Notebook: a designed minibinder on a Pullulanibacillus post-transcriptional regulator

The surface the binder covers is mostly helical and mixed in character. Met82, Ile85, Met89, Phe90, Leu95, Leu96 and Met98 offer nonpolar area, while Lys42, Glu43, Arg86 and Asp94 add charge among them. A loop from Gly35 to Lys40 borders one side. The target is a post-transcriptional regulator from Pullulanibacillus, and the sequence shown may be one domain of it.

Target sequence: MHTMDKPIVHGEWDKRLQDLKPFIESKLQEFRLLGLTHIKEKELWAFIKEKMEKEGKKQKKQEWHLYEVVGHIMSVSVNDYMNKIRLEMFQGEDLLTMTQELL

The binder is a 92-residue minibinder of three helices. Helix 1 lies along Arg86, Ile85 and the loop, helix 2 reaches Phe90, and helix 3 runs from Phe90 towards Leu96.

Starting binder sequence: SFAALERAALLSYIELSSLLKSDEKVSKAEIRRAARNLRKALIAFIAKFKEVIGEMEETGEFSEEEVEEAKQILKNLQRLVERDKEVEAAMA

Computed backbone of the complex, before any changes:
Amino acid sequence: MHTMDKPIVHGEWDKRLQDLKPFIESKLQEFRLLGLTHIKEKELWAFIKEKMEKEGKKQKKQEWHLYEVVGHIMSVSVNDYMNKIRLEMFQGEDLLTMTQELL
Amino acid sequence: SFAALERAALLSYIELSSLLKSDEKVSKAEIRRAARNLRKALIAFIAKFKEVIGEMEETGEFSEEEVEEAKQILKNLQRLVERDKEVEAAMA
Repeated sequence: MHTMDKPIVHGEWDKRLQDLKPFIESKLQEFRLLGLTHIKEKELWAFIKEKMEKEGKKQKKQEWHLYEVVGHIMSVSVNDYMNKIRLEMFQGEDLLTMTQELL
Repeated sequence: SFAALERAALLSYIELSSLLKSDEKVSKAEIRRAARNLRKALIAFIAKFKEVIGEMEETGEFSEEEVEEAKQILKNLQRLVERDKEVEAAMA
């Protein structure tokens, strides 16, 4: 078994998404049980990647062990996500720009 | 309470945003329902937010910059209500 030993290049976490998916799905279920019933896996994973992007740049981290990525997935909270959305609402993020692109 | 109304608005916003971003086909009726739910939650939260701004002004414990920042947030929320109405209308 060598998969746990292979590092992931910073920013390239999607290359190991299949290995990470069970943990993402578990976190997704947690979020849905806590009230985010329509949240999609894509949205949750994007949020987690944003947090890892910032943390890695702050520490100048170039590679990630799989266990470190799993740790970030497991540590993200509904409150973290709600705080992100609160800022979007309060800063005037334009929900309808996305809607017009889809229509 | 403020926290409860804020949570309801946030949850409704997340729901509508998720439906609009979905790769899966989502019915116009479902999006209309989510937009109506968001509008109701926002209107209730905005009414409470106005009360909080009034309290900030009455106590004098906040700087003019802090009060103006709160008023800008209120304007952003009111703009979001108008955009939410546009989403609902587009799904009619």

All structures and binding outcomes here are computed, not measured. Each candidate is compared with the best design so far, which at first is the starting binder.

1. The first candidate carries Glu6Ala + Ile14Val, both in helix 1. Glu6 forms a salt bridge with target Arg86, and Ile14 packs against target Leu36, Tyr81 and Ile85. As far as binding the target goes, the pair is predicted to be strongly detrimental, and the starting binder stays the best design so far. The model no longer settles on a dependable placement, so there are no new contacts to read. Alanine cannot pair with Arg86, which may be part of the cause, but the smaller Val14 is not ruled out.

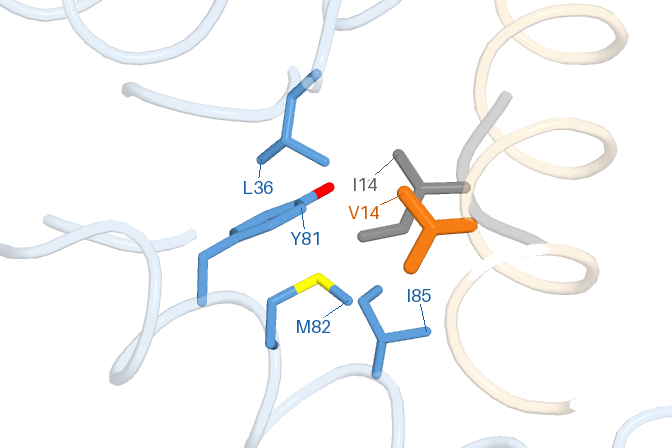
Close-up of Ile14Val, with the old side chain in gray, the new one in orange and target residues Leu36, Tyr81, Met82 and Ile85 in blue. Each close-up shows one of several predicted models, with close polar atoms joined by dashes; some don't hold up in repeat predictions, and the text doesn't count them.

2. Here Glu6Asp + Leu80Asp is examined. Glu6 holds the salt bridge to target Arg86, and Leu80, in helix 3, packs against target Leu95. Binding to the target is predicted to be about unchanged by the pair, which is not carried forward. Asp6 keeps the salt bridge, as its negative charge allows. Asp80 now sits beside target Asp94, a like charge that would be expected to repel; the contacts do not show what offsets it.

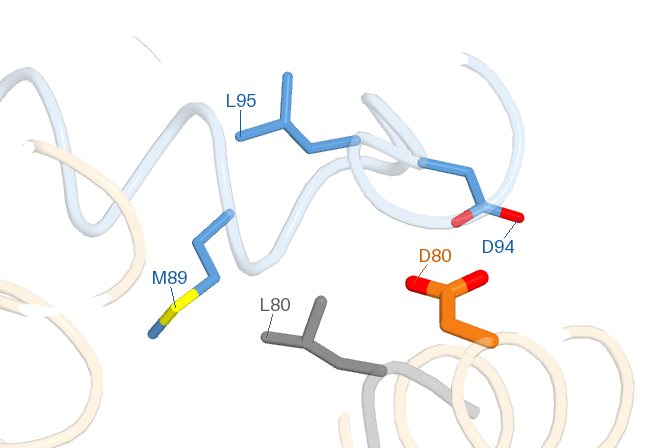
Close-up of Leu80Asp with target residues Met89, Asp94 and Leu95.

3. This candidate combines Phe45Met in helix 2 with Ile73Val in helix 3. Both original side chains pack against target Phe90. The predicted change in binding for Phe45Met + Ile73Val is none to speak of, and the best design so far is unchanged. Met45 still rests on Phe90, while the shorter Val73 loses steady contact with the target. One nonpolar partner for Phe90 may be enough here, though the two substitutions are not separated.

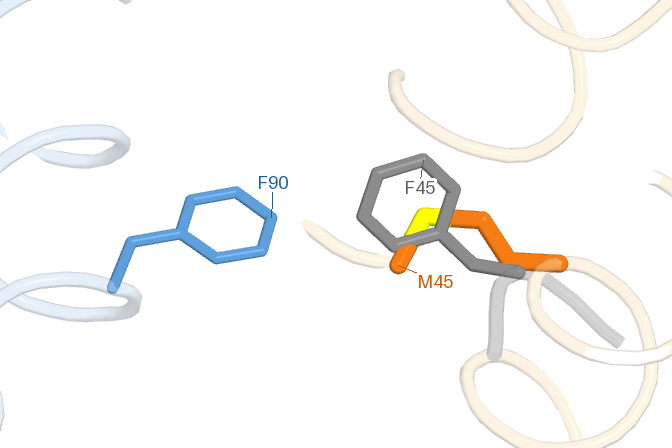
Close-up of Phe45Met with target residue Phe90.

4. The next candidate is Leu10Val + Leu42Asn. Leu10, in helix 1, packs against target Met82, Ile85, Arg86 and Met89; Leu42, in helix 2, only grazes Met89. The pair is worth a look, because it is predicted to impair binding to the target, and it is set aside. Val10 touches the same four residues and Asn42 still grazes Met89, so the contacts do not explain the loss. Less nonpolar bulk at either position is a possible factor.

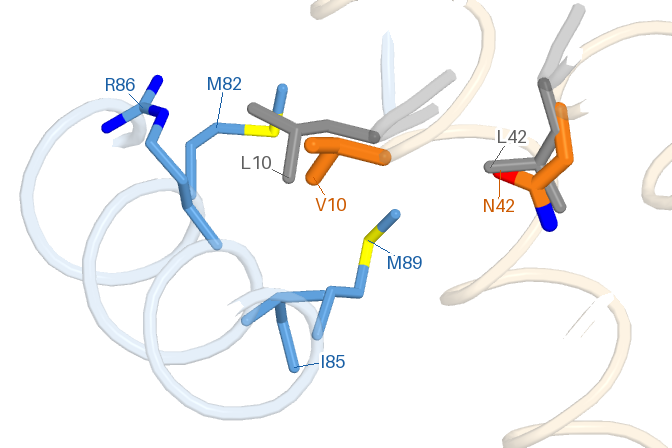
Close-up of Leu10Val and Leu42Asn with target residues Met82, Ile85, Arg86 and Met89.

5. Glu15Asp + Asn76Tyr comes next. Glu15, in helix 1, hydrogen-bonds to target His38 and packs on it; Asn76, in helix 3, hydrogen-bonds to the backbone of target Phe90 and packs on Gly92. As far as binding the target goes, the pair is predicted to be detrimental, and the starting binder remains the reference. Asp15 now hardly reaches His38. Tyr76 packs on Phe90 and Gly92 and hydrogen-bonds to the backbone of Gly92 and Glu93, but the binder shifts. The much larger tyrosine may force that shift, though neither substitution is tested alone.

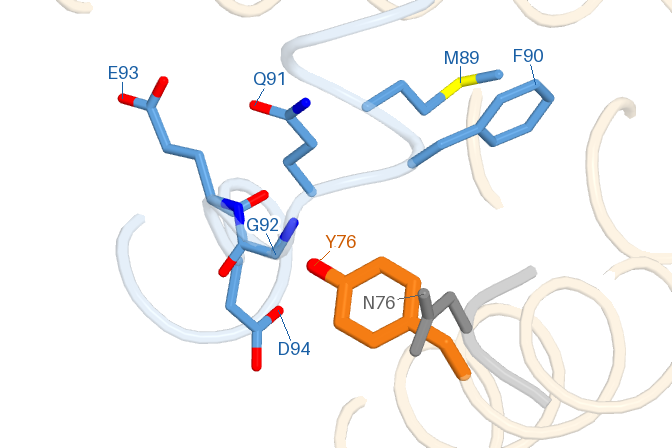
Close-up of Asn76Tyr with target residues Met89, Phe90, Gln91, Gly92, Glu93 and Asp94.

6. Here Leu10Gly + Leu77Ala is examined. Leu10 covers target Met82, Ile85, Arg86 and Met89, and Leu77, in helix 3, packs on target Met89 and Phe90. Binding to the target is predicted to be diminished by the pair, so neither substitution is kept. Gly10 leaves only faint contact with Met82, Ile85 and Met89, Ala77 keeps only Phe90, and the binder shifts. The likely reason is lost nonpolar bulk, with the share of each position unknown.

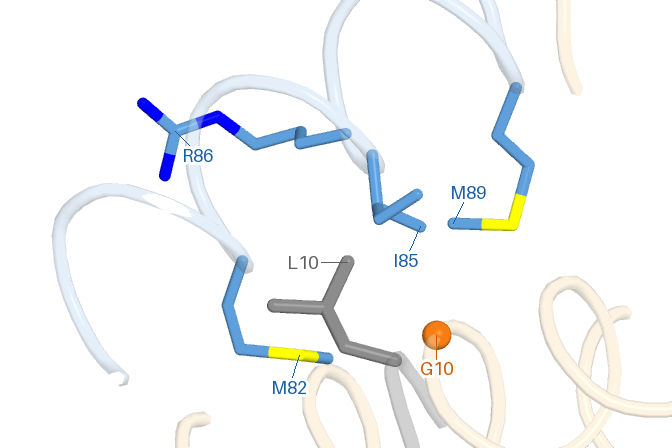
Close-up of Leu10Gly with target residues Met82, Ile85, Arg86 and Met89.

7. This candidate is Leu77Val + Arg83His, both in helix 3. Leu77 packs on target Met89 and Phe90; Arg83 packs on target Asp94 and Leu96 and forms a salt bridge with Asp94. For Leu77Val + Arg83His, the predicted change in binding is close to none, and the best design so far stands. Val77 still packs on Phe90, and His83 packs on Asp94 and hydrogen-bonds to it. Keeping one nonpolar and one polar partner may be why little changes.

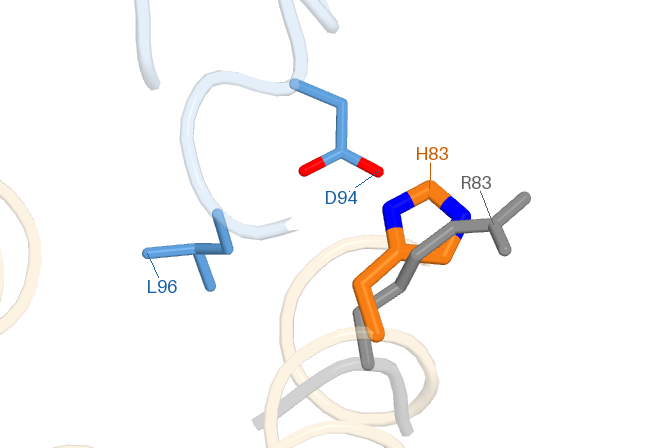
Close-up of Arg83His with target residues Asp94 and Leu96.

8. Glu15Gln + Glu30Met follows. Glu15 hydrogen-bonds to target His38 and packs on it, while Glu30, in helix 2, has no steady contact with the target. The pair is worth a look, because it is predicted to leave binding to the target about where it was; it is not adopted. Gln15 keeps both the hydrogen bond and the packing, and Met30 still touches nothing steadily. Glutamine is close to glutamate in size and remains polar, so the negative charge may not be needed at this spot.

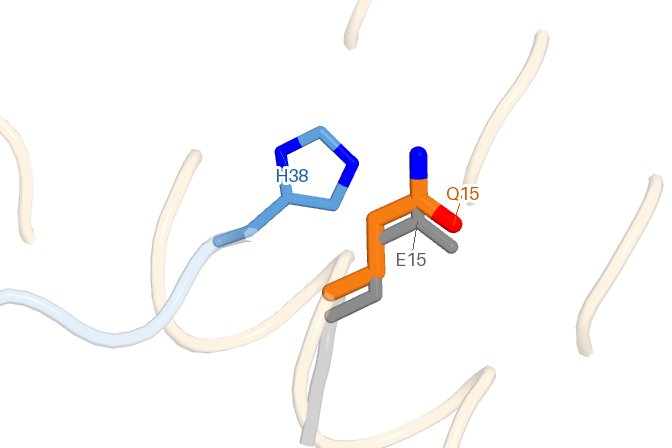
Close-up of Glu15Gln with target residue His38.

9. The helix 3 candidate Ile73Met + Arg79Lys is modeled next. Ile73 packs on target Phe90, and Arg79 makes no steady contact with the target. As far as binding the target goes, the pair is predicted to be roughly neutral, and the best design so far does not change. Met73 packs on Phe90 as before, and Lys79 remains without a target contact. One nonpolar side chain replaces another and one positive charge replaces another, which fits the small effect.

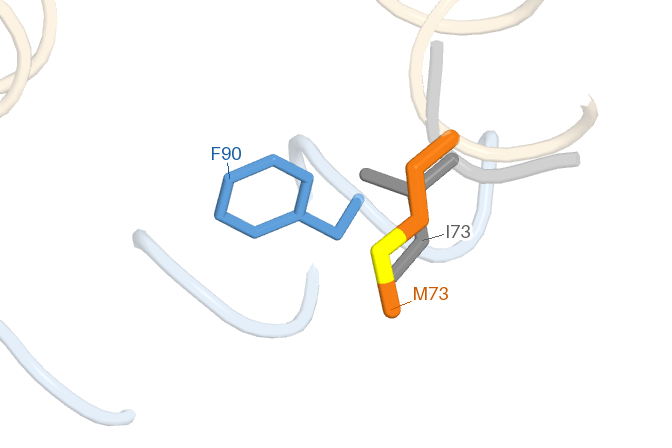
Close-up of Ile73Met with target residue Phe90.

10. Here Arg79Glu + Val87Ser is examined, again in helix 3. Arg79 has no steady target contact; Val87 packs on target Leu96. Binding to the target is predicted to be largely unaffected by the pair, and it is not carried forward. Glu79 also stays clear of the target, and Ser87 drops Leu96 for a slight touch on Gln100. The Val87 contact may be a minor one, since its loss costs little in this pairing.

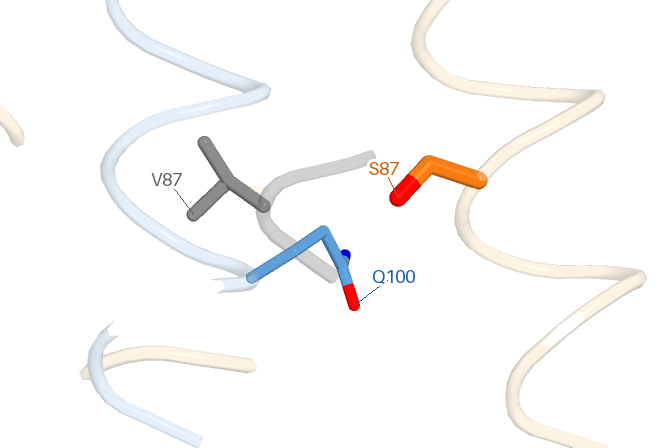
Close-up of Val87Ser with target residue Gln100, the old binder laid onto the new pose.

11. This candidate is Ile14Trp + Asp84Leu. Ile14, in helix 1, packs on target Leu36, Tyr81 and Ile85, and Asp84, in helix 3, has no steady target contact. The predicted change in binding for Ile14Trp + Asp84Leu is an increase, so both substitutions are carried forward. Trp14 keeps the earlier contacts, adds His38 and Ile39, and hydrogen-bonds to Tyr81; Leu84 still touches nothing steadily. The large aromatic side chain may help by covering more surface, but Leu84 arrives with it and could matter too.

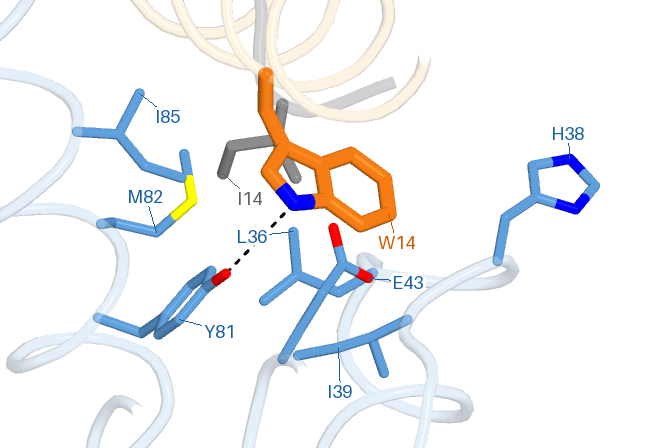
Close-up of Ile14Trp with target residues Leu36, His38, Ile39, Glu43, Tyr81, Met82 and Ile85.

12. Built on that design, Asp23Thr + Leu38Asp comes next. Asp23, in a loop, forms a salt bridge with target Lys42, and Leu38, in helix 2, lightly touches target Leu95. The pair is worth a look, because it is predicted to impair binding to the target severely; the best design so far keeps Asp23 and Leu38. The model gives no trustworthy placement. Threonine has no charge to offer Lys42, and Asp38 puts a charge where a nonpolar side chain was, so either may contribute.

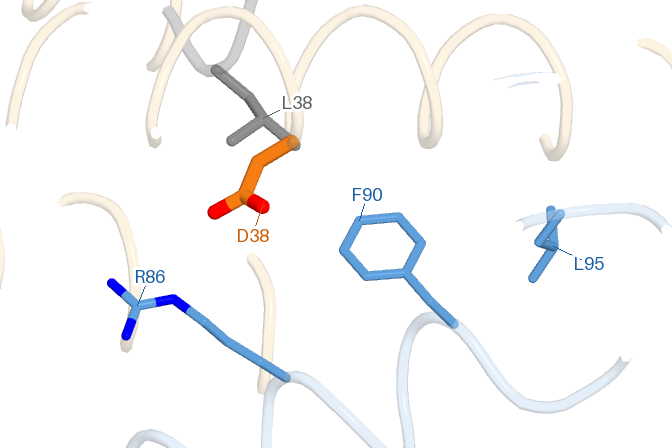
Close-up of Leu38Asp with target residues Arg86, Phe90 and Leu95.

13. Leu42Phe + Phe45Met changes two helix 2 positions. Leu42 just brushes target Met89, and Phe45 packs on target Phe90. As far as binding the target goes, the pair is predicted to be detrimental, and it is dropped. Phe42 packs more fully on Met89 and Met45 stays on Phe90, yet Trp14 loses its contacts with Tyr81. Because Phe45Met was about neutral in an earlier pairing, the bulkier Phe42 is the likelier source, though this background differs.

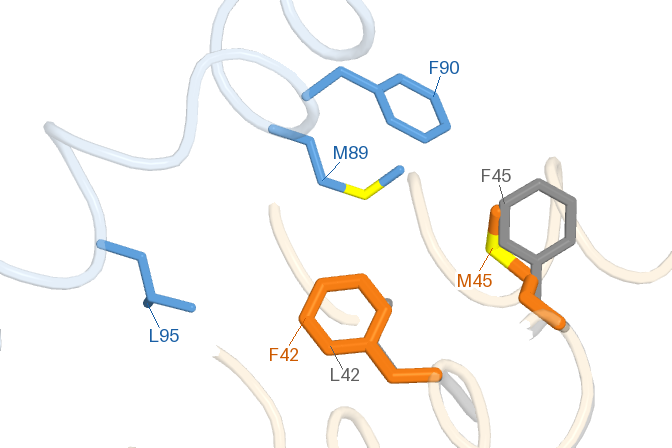
Close-up of Phe45Met and Leu42Phe with target residues Met89, Phe90 and Leu95.

14. Here Glu6Tyr + Phe45Trp is examined. Glu6 forms the salt bridge with target Arg86, and Phe45 packs on target Phe90. Binding to the target is predicted to be greatly diminished by the pair, and the best design so far is kept. The binder takes a different pose: Tyr6 packs on Gln91 and Leu95 and hydrogen-bonds to Asp94, while Trp45 packs on Gln91, Gly92 and Leu95. Tyrosine lacks the negative charge that pairs with Arg86, a plausible part of the loss, but Trp45 may share in it.

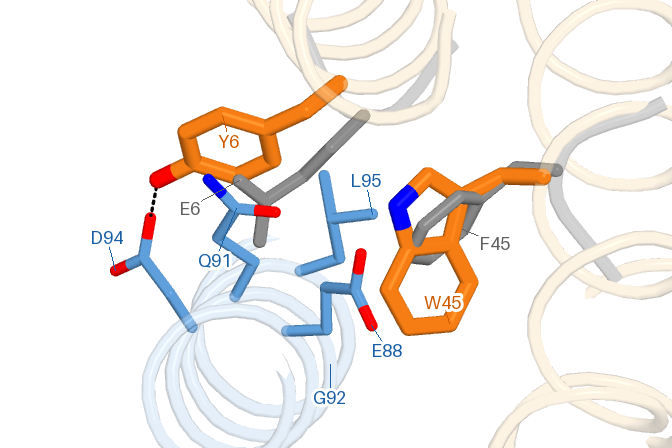
Close-up of Phe45Trp and Glu6Tyr with target residues Glu88, Gln91, Gly92, Asp94 and Leu95, the old binder laid onto the new pose.

15. The candidate Leu11Val + Glu86Asp trims one side chain in helix 1 and one in helix 3. Leu11 packs on target Met82, and Glu86 packs on target Leu103. For Leu11Val + Glu86Asp, the predicted change in binding is about nil, and neither substitution is kept. Val11 makes only light contact with Gly35 and Met82, and Asp86 still packs on Leu103. Both substitutions preserve the character of the side chain, which may be why the cost is small.

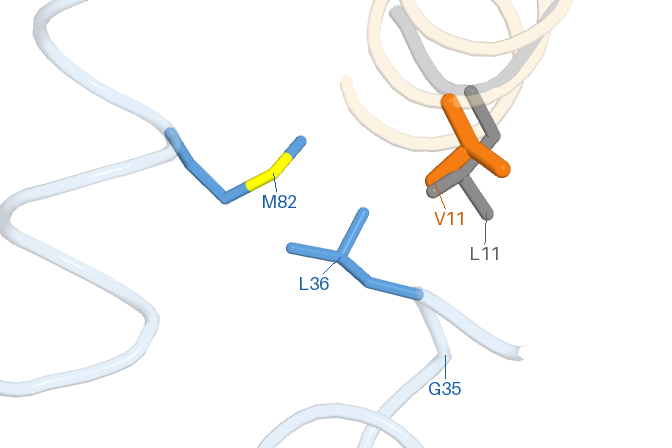
Close-up of Leu11Val with target residues Gly35, Leu36 and Met82.

16. Arg83Gln + Ala90Tyr returns to helix 3. In the best design so far, Arg83 packs on target Leu96, Thr99, Gln100 and Leu103 and hydrogen-bonds to Thr99, Gln100 and the backbone of Leu96; Ala90 barely meets Leu102 and Leu103. The pair is worth a look, because it is predicted to make little difference to binding the target, and it is not adopted. Gln83 keeps the hydrogen bonds to Thr99 and the Leu96 backbone, and Tyr90 packs on Leu103. The retained polar contacts may account for the tolerance.

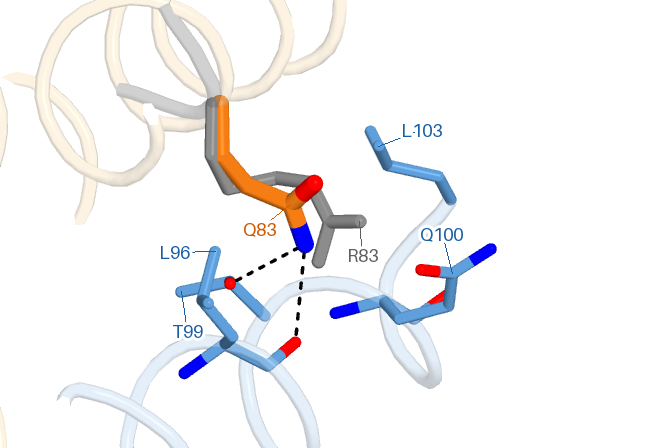
Close-up of Arg83Gln with target residues Leu96, Thr99, Gln100 and Leu103.

17. The candidate Trp14Ile + Lys21Arg restores isoleucine at position 14 and changes another helix 1 residue. Trp14 packs on target Leu36, His38, Ile39, Tyr81 and Ile85 and hydrogen-bonds to Tyr81; Lys21 packs on target Met98, with the like charge of target Lys84 nearby. As far as binding the target goes, the pair is predicted to be beneficial, and both substitutions are carried forward. Ile14 again packs on Leu36, Tyr81 and Ile85, and Arg21 stays on Met98. The contacts do not settle which substitution helps, but the wider reach of Trp14 is evidently not essential.

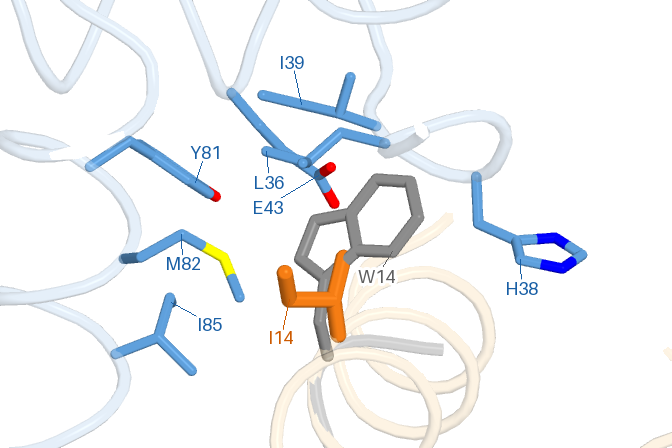
Close-up of Trp14Ile with target residues Leu36, His38, Ile39, Glu43, Tyr81, Met82 and Ile85.

This last candidate is the best design overall, predicted to bind far better than the starting binder. It differs from the start by Lys21Arg and Asp84Leu.

Final binder sequence: SFAALERAALLSYIELSSLLRSDEKVSKAEIRRAARNLRKALIAFIAKFKEVIGEMEETGEFSEEEVEEAKQILKNLQRLVERLKEVEAAMA

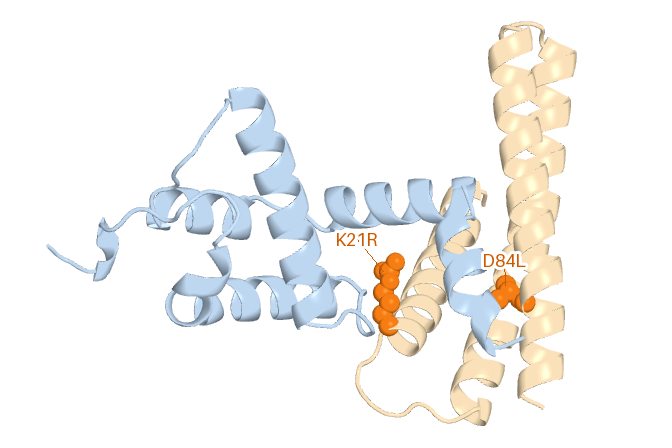
The whole final complex, with the target in pale blue, the binder in pale orange and the side chains that differ from the start as orange spheres.

What this target wants from a binder, as far as the predictions go, is a helix 1 that pairs charge with nonpolar packing. They favor an acid at position 6, facing target Arg86: aspartate is tolerated, while alanine and tyrosine appear only in pairs that do much worse. They favor leucine at position 10, over Met82, Ile85 and Met89, since both pairs that shrink it lose ground. Position 14 accepts isoleucine or tryptophan beside Leu36, Tyr81 and Ile85. Asp23 is worth keeping near Lys42, though its loss was tested only together with Leu38Asp.

Around Phe90, positions 45 and 73 suit nonpolar side chains, and methionine can serve at either; tryptophan at 45 is doubtful. Position 77 seems to accept valine, with alanine less certain. Position 83 suits a polar side chain, whether arginine, histidine or glutamine. Position 15 can be glutamate or glutamine near His38. The predictions advise caution with tyrosine at 76, phenylalanine at 42 and a charge at 38, each seen only in a losing pair. Leu84 and Arg21 belong to the best design, but their separate contributions remain open.